Designing a minibinder against a SHOCT domain-containing protein

The target is a SHOCT domain-containing protein from Spirosoma.

Target sequence: MSQTNRVSKEQLSAGYQTAVTGWVVHTDDTLQLGKGSMPDKRFAFIYESLTSFNYANSANSPNAYDRRNYLNSNMSGQRVRVKELLQYGTKRTGYTMIAKVGVGNIVNYWIEIDNAVEAGEILPPERYRTAKKSEAISTSGSVADELKKLKELMDAGVITKEEFEAQKKKLLN

Starting binder: DDEEEDVEEFAKMLLREAEKDFQEYEKAGKPLTPEDILIAFRHIFRLFAKEFGPEEFEKFFKRLFLS

Predicted complex (target, then binder):
Amino acid sequence: MSQTNRVSKEQLSAGYQTAVTGWVVHTDDTLQLGKGSMPDKRFAFIYESLTSFNYANSANSPNAYDRRNYLNSNMSGQRVRVKELLQYGTKRTGYTMIAKVGVGNIVNYWIEIDNAVEAGEILPPERYRTAKKSEAISTSGSVADELKKLKELMDAGVITKEEFEAQKKKLLN
Amino acid sequence: DDEEEDVEEFAKMLLREAEKDFQEYEKAGKPLTPEDILIAFRHIFRLFAKEFGPEEFEKFFKRLFLS
């Protein structure tokens, strides 16, 4: 799971240099959404802003605080504008760089930038994607690649160990 | 110390972001009732408690309002 050191507000105003060489994300940039990486194709690393007042309804659910409101698969391929760059986390648990975006309604979503890129949930601008072309070919369609994705989801807390084992069993049968 | 600073920075970040989300709701013509605001803060406090525990929240609250 990708983690960053804490950065100052001044550093964020200059943009966030992603793990993709040369790609700096700025406020007001447009991000290209790819496909969701959860088994049901929801986005694992794009979810409703954790500080959204829309959680008021979900706050009455016993499990509301343990699971995020992940972005629906119907947003695949859409383009979203970065409203804000923010850093979520603590020194103790580590920091995650977030792009706050709108998705066509009042509810804001958070994109975990580096995790979303790694999972294919956002796509770097085309000029940066050609540097990854040969690796994409070598990982196409393999069971090992699918297991890696599932493990990454479990390590990120998106799916439980039980969910991981169930999906792993499906892949190996 | 480092732990108290960590707690304070996390709390400030949560409250600042919540205020921004609130302002967007107001701009969209969806004013929040006092009940909506109360429920939203309950959710924010639960995020804090999940990260640090209720004891750290109580200590932060006392410092914020009693010092």

All structures and binding outcomes here are computed predictions, with no laboratory measurements behind them.

Round 1. Q: Binder Tyr25 rests against target Phe53 and Ile106, and binder Leu47 against target Leu50. What do Tyr25Phe and Leu47Phe do together? A: The pair is predicted to be tolerated, ranking about level with the starting design, which is kept. Phe25 has the same partners as the tyrosine, while Phe47 adds target Tyr88. The tyrosine hydroxyl seems dispensable, although the two mutations could offset each other.

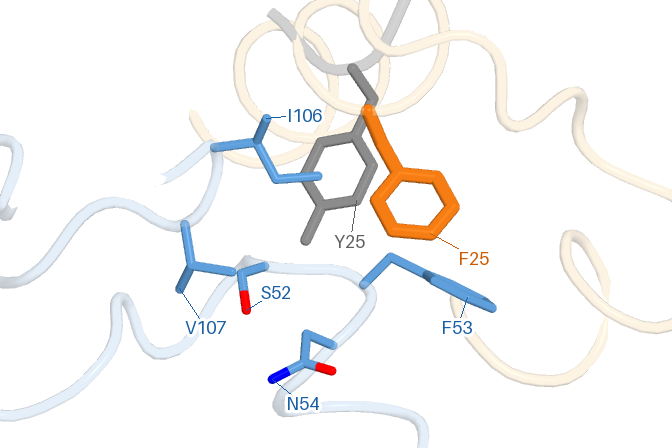
Tyr25Phe, with the old side chain in gray, the new one in orange, and target residues including Phe53 and Ile106 in blue. Here and below, any dashes link polar atoms that lie close in one sampled model; the text follows the consensus of the predictions, so the two can differ.

Round 2. Q: Binder Glu17, in helix 1, touches target Thr51 and Leu86 and forms a salt bridge with Lys100, but sits near the target's negative Glu84. How does Glu17Lys fare? A: It ranks far lower and is dropped. No reliable bound structure emerges, so its contacts are unknown. Trading attraction to target Lys100 for repulsion probably outweighs any benefit near Glu84.

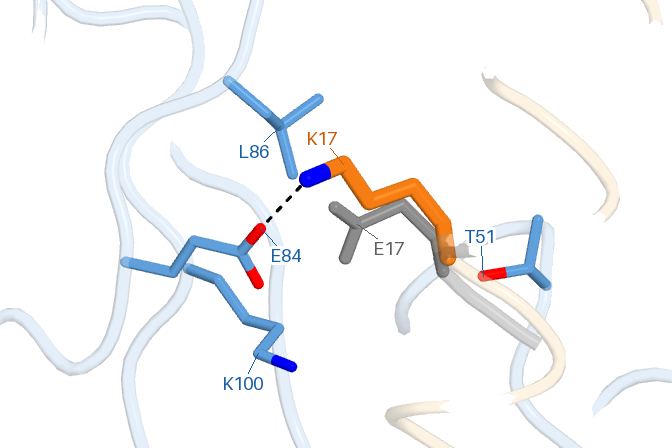
Glu17Lys beside target Thr51, Glu84, Leu86 and Lys100.

Round 3. Q: Binder Phe22, in helix 1, only grazes target Phe53. What follows from Phe22Leu? A: The ranking is essentially unchanged, and the starting design stays. Leu22 settles against target Phe53, while binder Arg42 loses its hydrogen bond to target Asn60. An aromatic ring appears unnecessary at position 22.

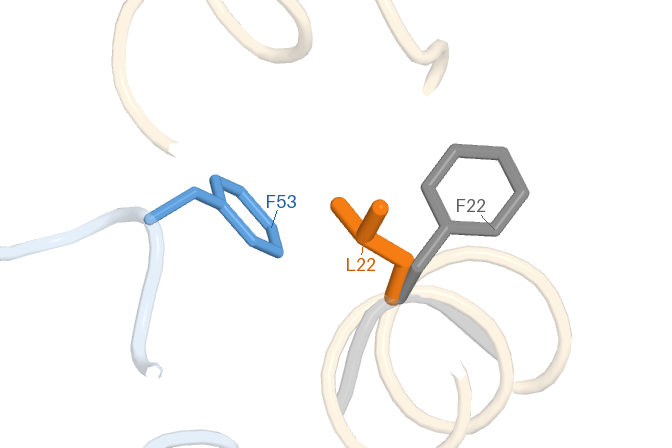
Phe22Leu next to target Phe53.

Round 4. Q: Binder Arg16, in helix 1, lies near another positive residue, target Lys9. What is the effect of Arg16Asp? A: The mutation is predicted to be tolerated, with no clear gain, and is not kept. The like-charge pairing disappears, but Asp16 finds no lasting partner. This position probably contributes little to the interface.

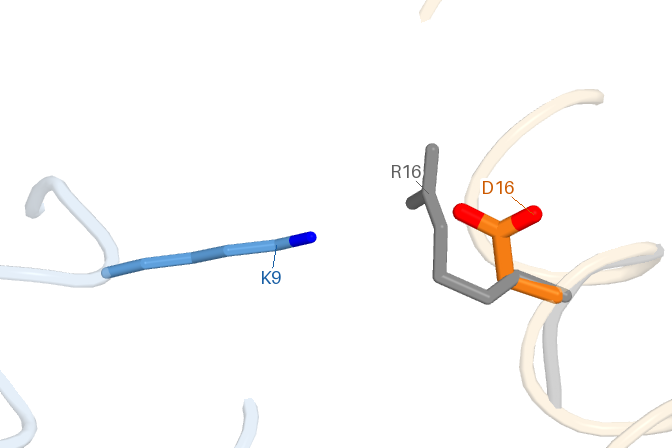
Arg16Asp with target Lys9.

Round 5. Q: Binder Leu47, in helix 2, contacts target Leu50. Does Leu47Ile make a difference? A: It ranks about the same, so the starting design remains. Ile47 still meets target Leu50, suggesting that this hydrophobic contact accepts either branching pattern.

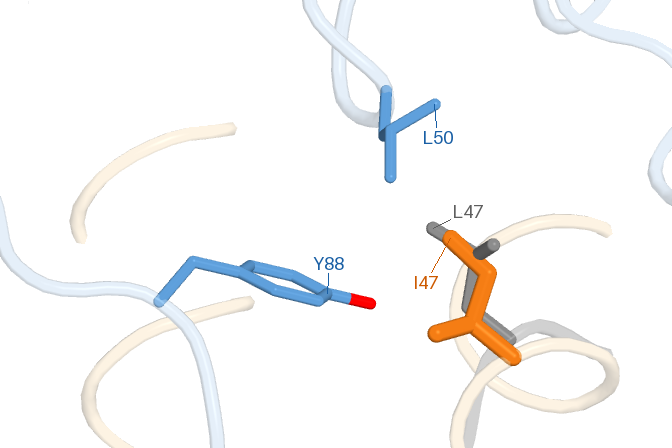
Leu47Ile near target Leu50 and Tyr88.

Round 6. Q: Binder Tyr25, late in helix 1, lies against target Phe53 and Ile106. What happens with Tyr25His? A: This variant is expected to be a stronger binder and becomes the best design so far. His25 keeps only the Ile106 contact. Binder Asp21 exchanges its hydrogen bonds to target Ser49, Thr51 and the Ser52 backbone for a bond to the Phe53 backbone. Binder Phe10 and Glu51 also gain packing with target Gly89 and Thr93, respectively. The smaller, polar ring may let the helix seat differently.

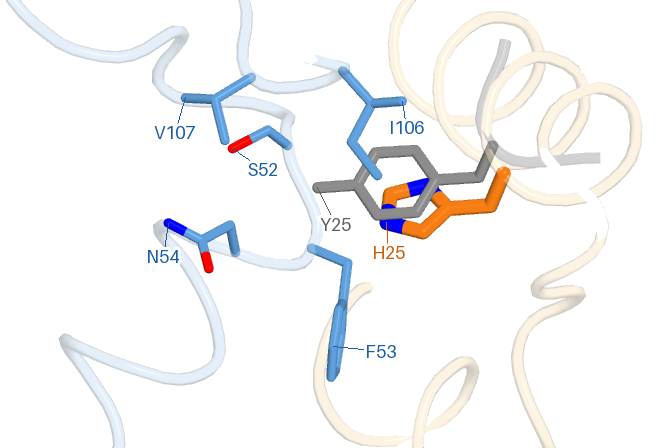
Tyr25His among target Ser52, Phe53, Asn54, Ile106 and Val107.

Round 7. Q: Binder Leu14, in helix 1, makes only glancing contact with target Thr51 and Tyr88. How does Leu14Lys compare? A: It is predicted to be severely damaging and is discarded. The binder cannot be placed on the target with confidence. The leucine's sparse target contacts do not explain so large an effect; it may support the binder's core or occupy a spot too buried for a charge.

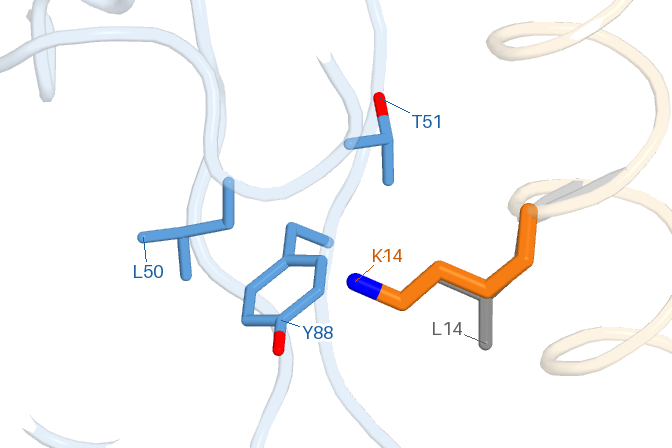
Leu14Lys with target Leu50, Thr51 and Tyr88.

Round 8. Q: Binder Phe10, in helix 1, lies along a target strand at Tyr88, Gly89 and Thr90. What does Phe10Gln do? A: The design ranks lower, so Phe10 stays. Gln10 still touches target Tyr88 and Gly89 and hydrogen bonds to the Gly89 backbone, but loses Thr90. A flexible amide probably covers this strand less well than a broad, nonpolar ring, even with the added bond.

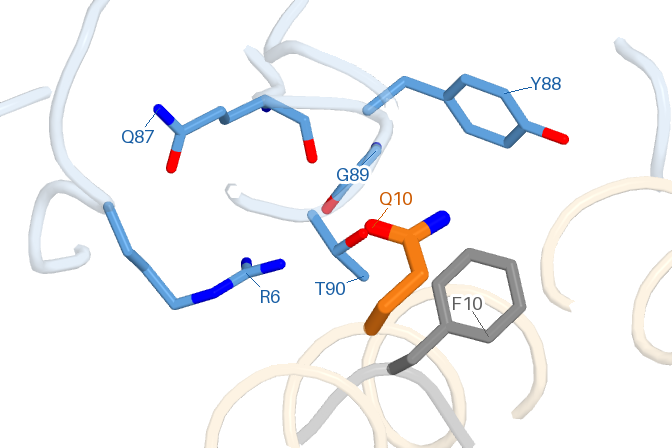
Phe10Gln alongside target Tyr88, Gly89 and Thr90.

Round 9. Q: Binder Leu32, in the loop between the helices, touches target Phe53, and binder Arg42, in helix 2, hydrogen bonds to target Asn60. What comes of Leu32Val with Arg42His? A: A weaker binder is expected, and neither mutation is kept. Val32 still reaches target Phe53, but the shorter His42 has no stable partner. Binder Asp21 slips from the target's Phe53 backbone back to Thr51 and Ser52. Either mutation could be responsible.

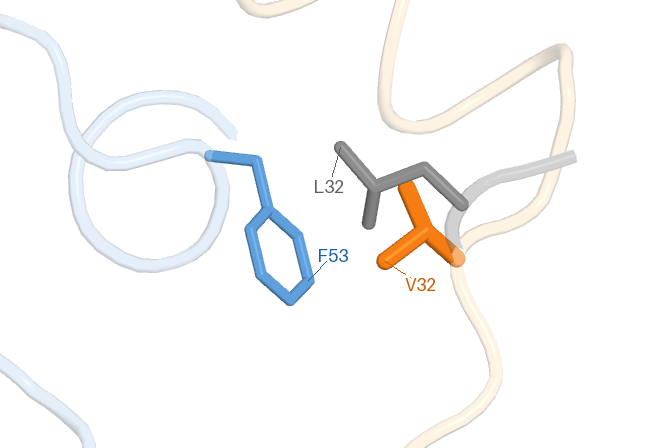
Leu32Val beside target Phe53.

Round 10. Q: Binder His25 leans on target Ile106. Where does His25Leu rank? A: It ranks lower than the best design so far, and His25 is retained. Leu25 also touches Ile106, but binder Asp21 leaves target Ser52 and the Phe53 backbone and bonds to Ser49 and Thr51 again. Hydrophobic contact alone seems insufficient here; histidine's value may lie in the arrangement it permits around Asp21.

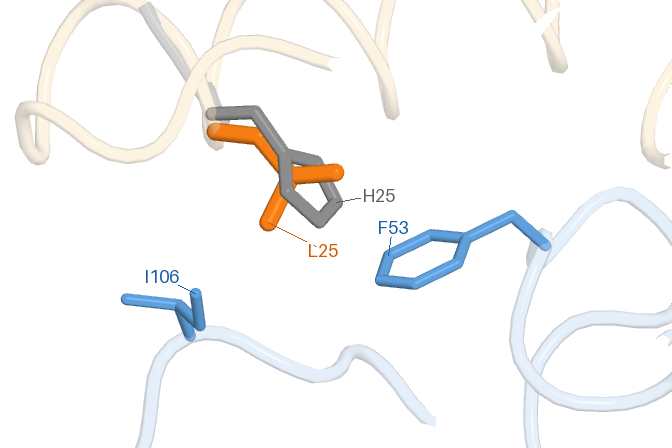
His25Leu near target Phe53 and Ile106.

Round 11. Q: In helix 1, binder Phe10 spans target Tyr88 to Thr90, and binder Met13 also contacts Tyr88. How do Phe10Val and Met13Phe fare together? A: The combination ranks far lower and is set aside. Phe13 reaches target Leu86, Tyr88 and Trp110, whereas Val10 merely brushes Gly89 and Thr90. Binder Asp6 also loses some of its hold on target Lys91 and Arg92. Loss of the ring at position 10 is a plausible cause, consistent with round 8, but Phe13 may contribute.

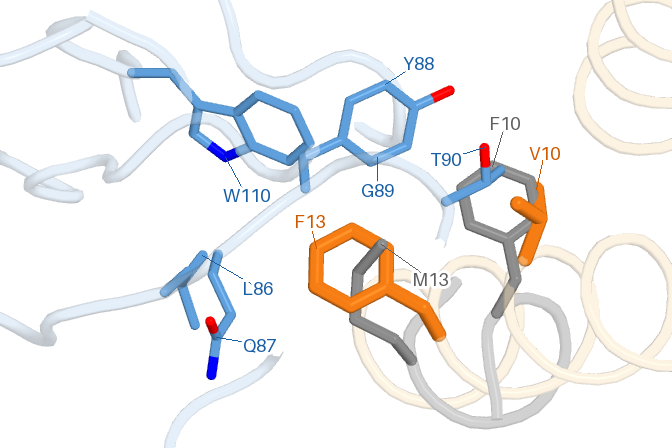
Met13Phe and Phe10Val with target Leu86 through Thr90 and Trp110.

Round 12. Q: Binder Leu32 sits against target Phe53. What is the result of Leu32Tyr? A: It is predicted to be damaging, so the leucine remains. Tyr32 only skims target Ser52, Phe53 and Asn54. Binder Ala40 gains contact with Phe53, but binder Asp21 loses its bond to that residue's backbone. The larger, more rigid side chain probably fits this space poorly.

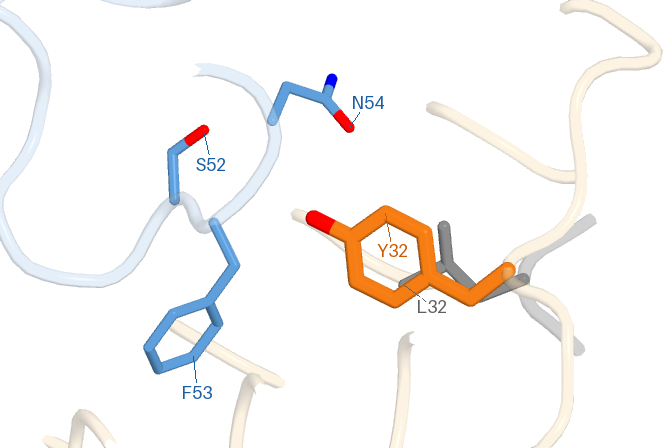
Leu32Tyr next to target Ser52, Phe53 and Asn54.

Round 13. Q: Binder Leu14 lightly contacts target Thr51 and Tyr88, while binder Asp36, in helix 2, rests on target Phe53. What do Leu14Lys and Asp36Glu give? A: A much weaker binder is expected, and the pair is dropped. The modelled complex is too uncertain to assign contacts. Leu14Lys alone has a similar effect in round 7, so it probably accounts for the result, which says little about Asp36Glu.

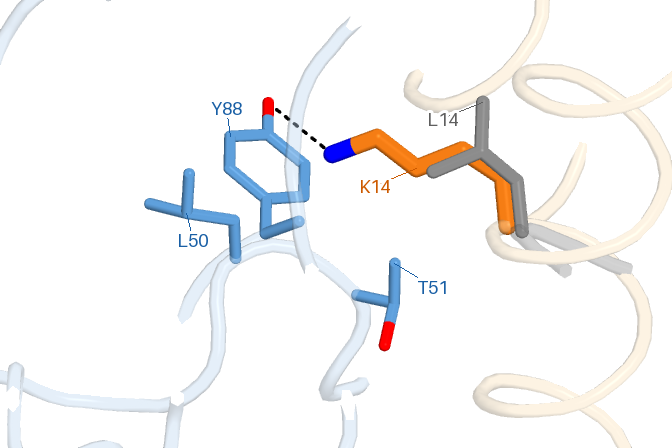
Leu14Lys in the neighborhood of target Leu50, Thr51 and Tyr88.

Round 14. Q: Binder Asp6, early in helix 1, touches target Thr90 and Lys91 and hydrogen bonds to the backbone of Lys91 and Arg92. Binder Lys50, in helix 2, forms a salt bridge with target Asp66. What happens with Asp6Tyr and Lys50Asn? A: Together they are predicted to be highly damaging, and neither is carried forward. Tyr6 makes no persistent contact. Asn50 gives up the salt bridge, instead touching target Tyr65 and bonding through its backbone to Arg92, while binder Glu51 loses target Thr90. A bulky ring probably cannot replace a small carboxylate at this target loop, though the lost salt bridge may also matter.

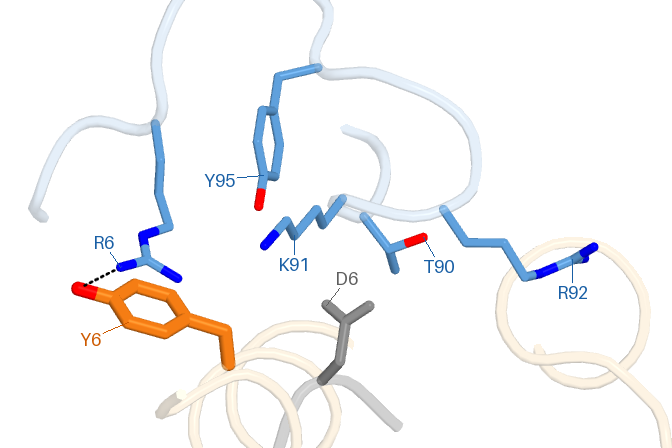
Asp6Tyr among target Arg6, Thr90, Lys91, Arg92 and Tyr95.

Round 15. Q: Binder Val7, in helix 1, has no regular target partner, and binder Leu47 touches target Leu50. How do Val7Ala and Leu47Met compare with the best design so far? A: The pair is predicted to be advantageous, and both are carried forward. Ala7 remains out of contact, while Met47 spans target Leu50 and Tyr88. Flexible methionine may fit this patch well. However, Phe47 reaches the same residues in round 1 without a net gain, and alanine may stabilize helix 1, so neither mutation can take sole credit.

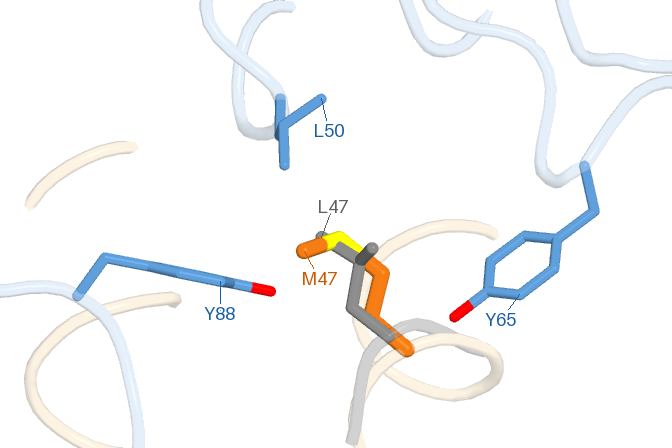
Leu47Met with target Leu50, Tyr65 and Tyr88.

Round 16. Q: Binder Asp6 bonds to the backbone of target Lys91 and Arg92, and binder Phe52, in helix 2, rests on target Thr90. What follows from Asp6Glu with Phe52Arg? A: This variant ranks far lower and is not kept. Glu6 retains the bond to target Lys91 and adds one to Tyr95, but loses the Arg92 backbone. Arg52 still touches target Thr90, while binder Glu51 loses its hydrogen bond there and binder Glu24 parts from target Lys83 and Asn108. The longer acid may fit the loop less well, or arginine may bring charge into a nonpolar site; the two effects cannot be separated.

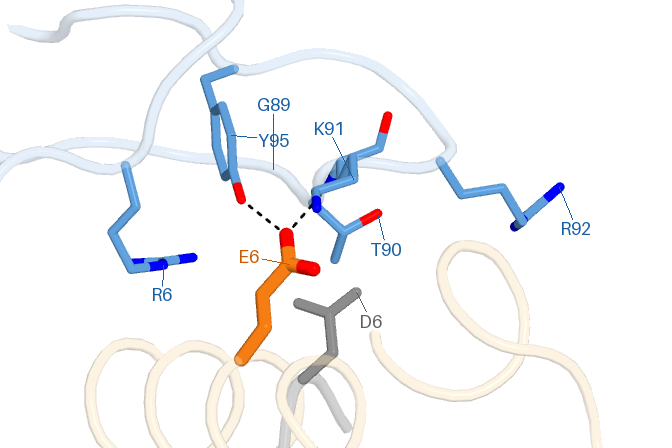
Asp6Glu near target Thr90, Lys91, Arg92 and Tyr95.

The best design overall comes from round 15 and carries Val7Ala, Tyr25His and Leu47Met. It ranks far higher than the starting design, and its interface is predicted with confidence.

Final binder: DDEEEDAEEFAKMLLREAEKDFQEHEKAGKPLTPEDILIAFRHIFRMFAKEFGPEEFEKFFKRLFLS

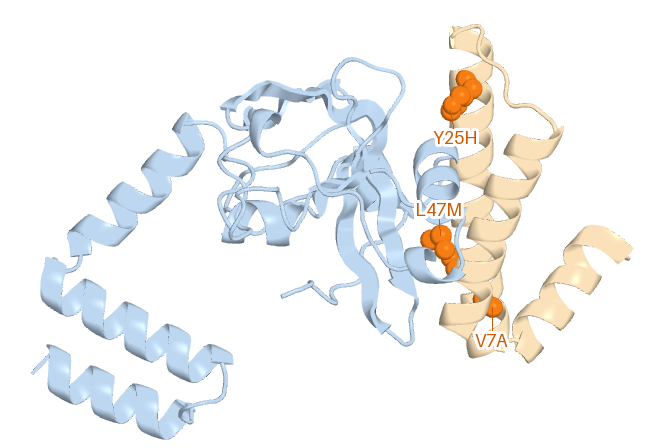
The whole final complex, with the target in pale blue, the binder in pale orange, and side chains that differ from the start as orange spheres.

What this target wants from a binder

The predictions favor nonpolar coverage of target Leu50 and the strand from Tyr88 to Thr90, supplied by binder Phe10, Met13, Met47 and Phe52. Position 10 does best with its aromatic ring. Position 47 accepts several hydrophobic side chains, with methionine favored in combination with Ala7.

Acidic binder residues appear to anchor this packing: a short Asp6 at the backbone of target Lys91 and Arg92, Glu17 at target Lys100, and Glu51 at target Arg92. Of these, only Glu17 is tested alone. Binder Lys20, Glu24, Ile39 and His43 also contribute to the modelled interface but are never varied.

Around target Phe53 and Ile106, the predictions favor histidine at binder position 25 and leucine at 32. The bond from binder Asp21 to the target's Phe53 backbone arrives with His25 and vanishes in the lower-ranked variants of rounds 9, 10 and 12, so it may mark a good fit.

The predictions argue against lysine at binder position 14 or 17, glutamine in place of Phe10, and tyrosine at 32. Replacing Asp6, Met13, Arg42, Lys50 or Phe52 also calls for caution, though that evidence comes only from paired mutations. Binder positions 16 and 22 appear more forgiving.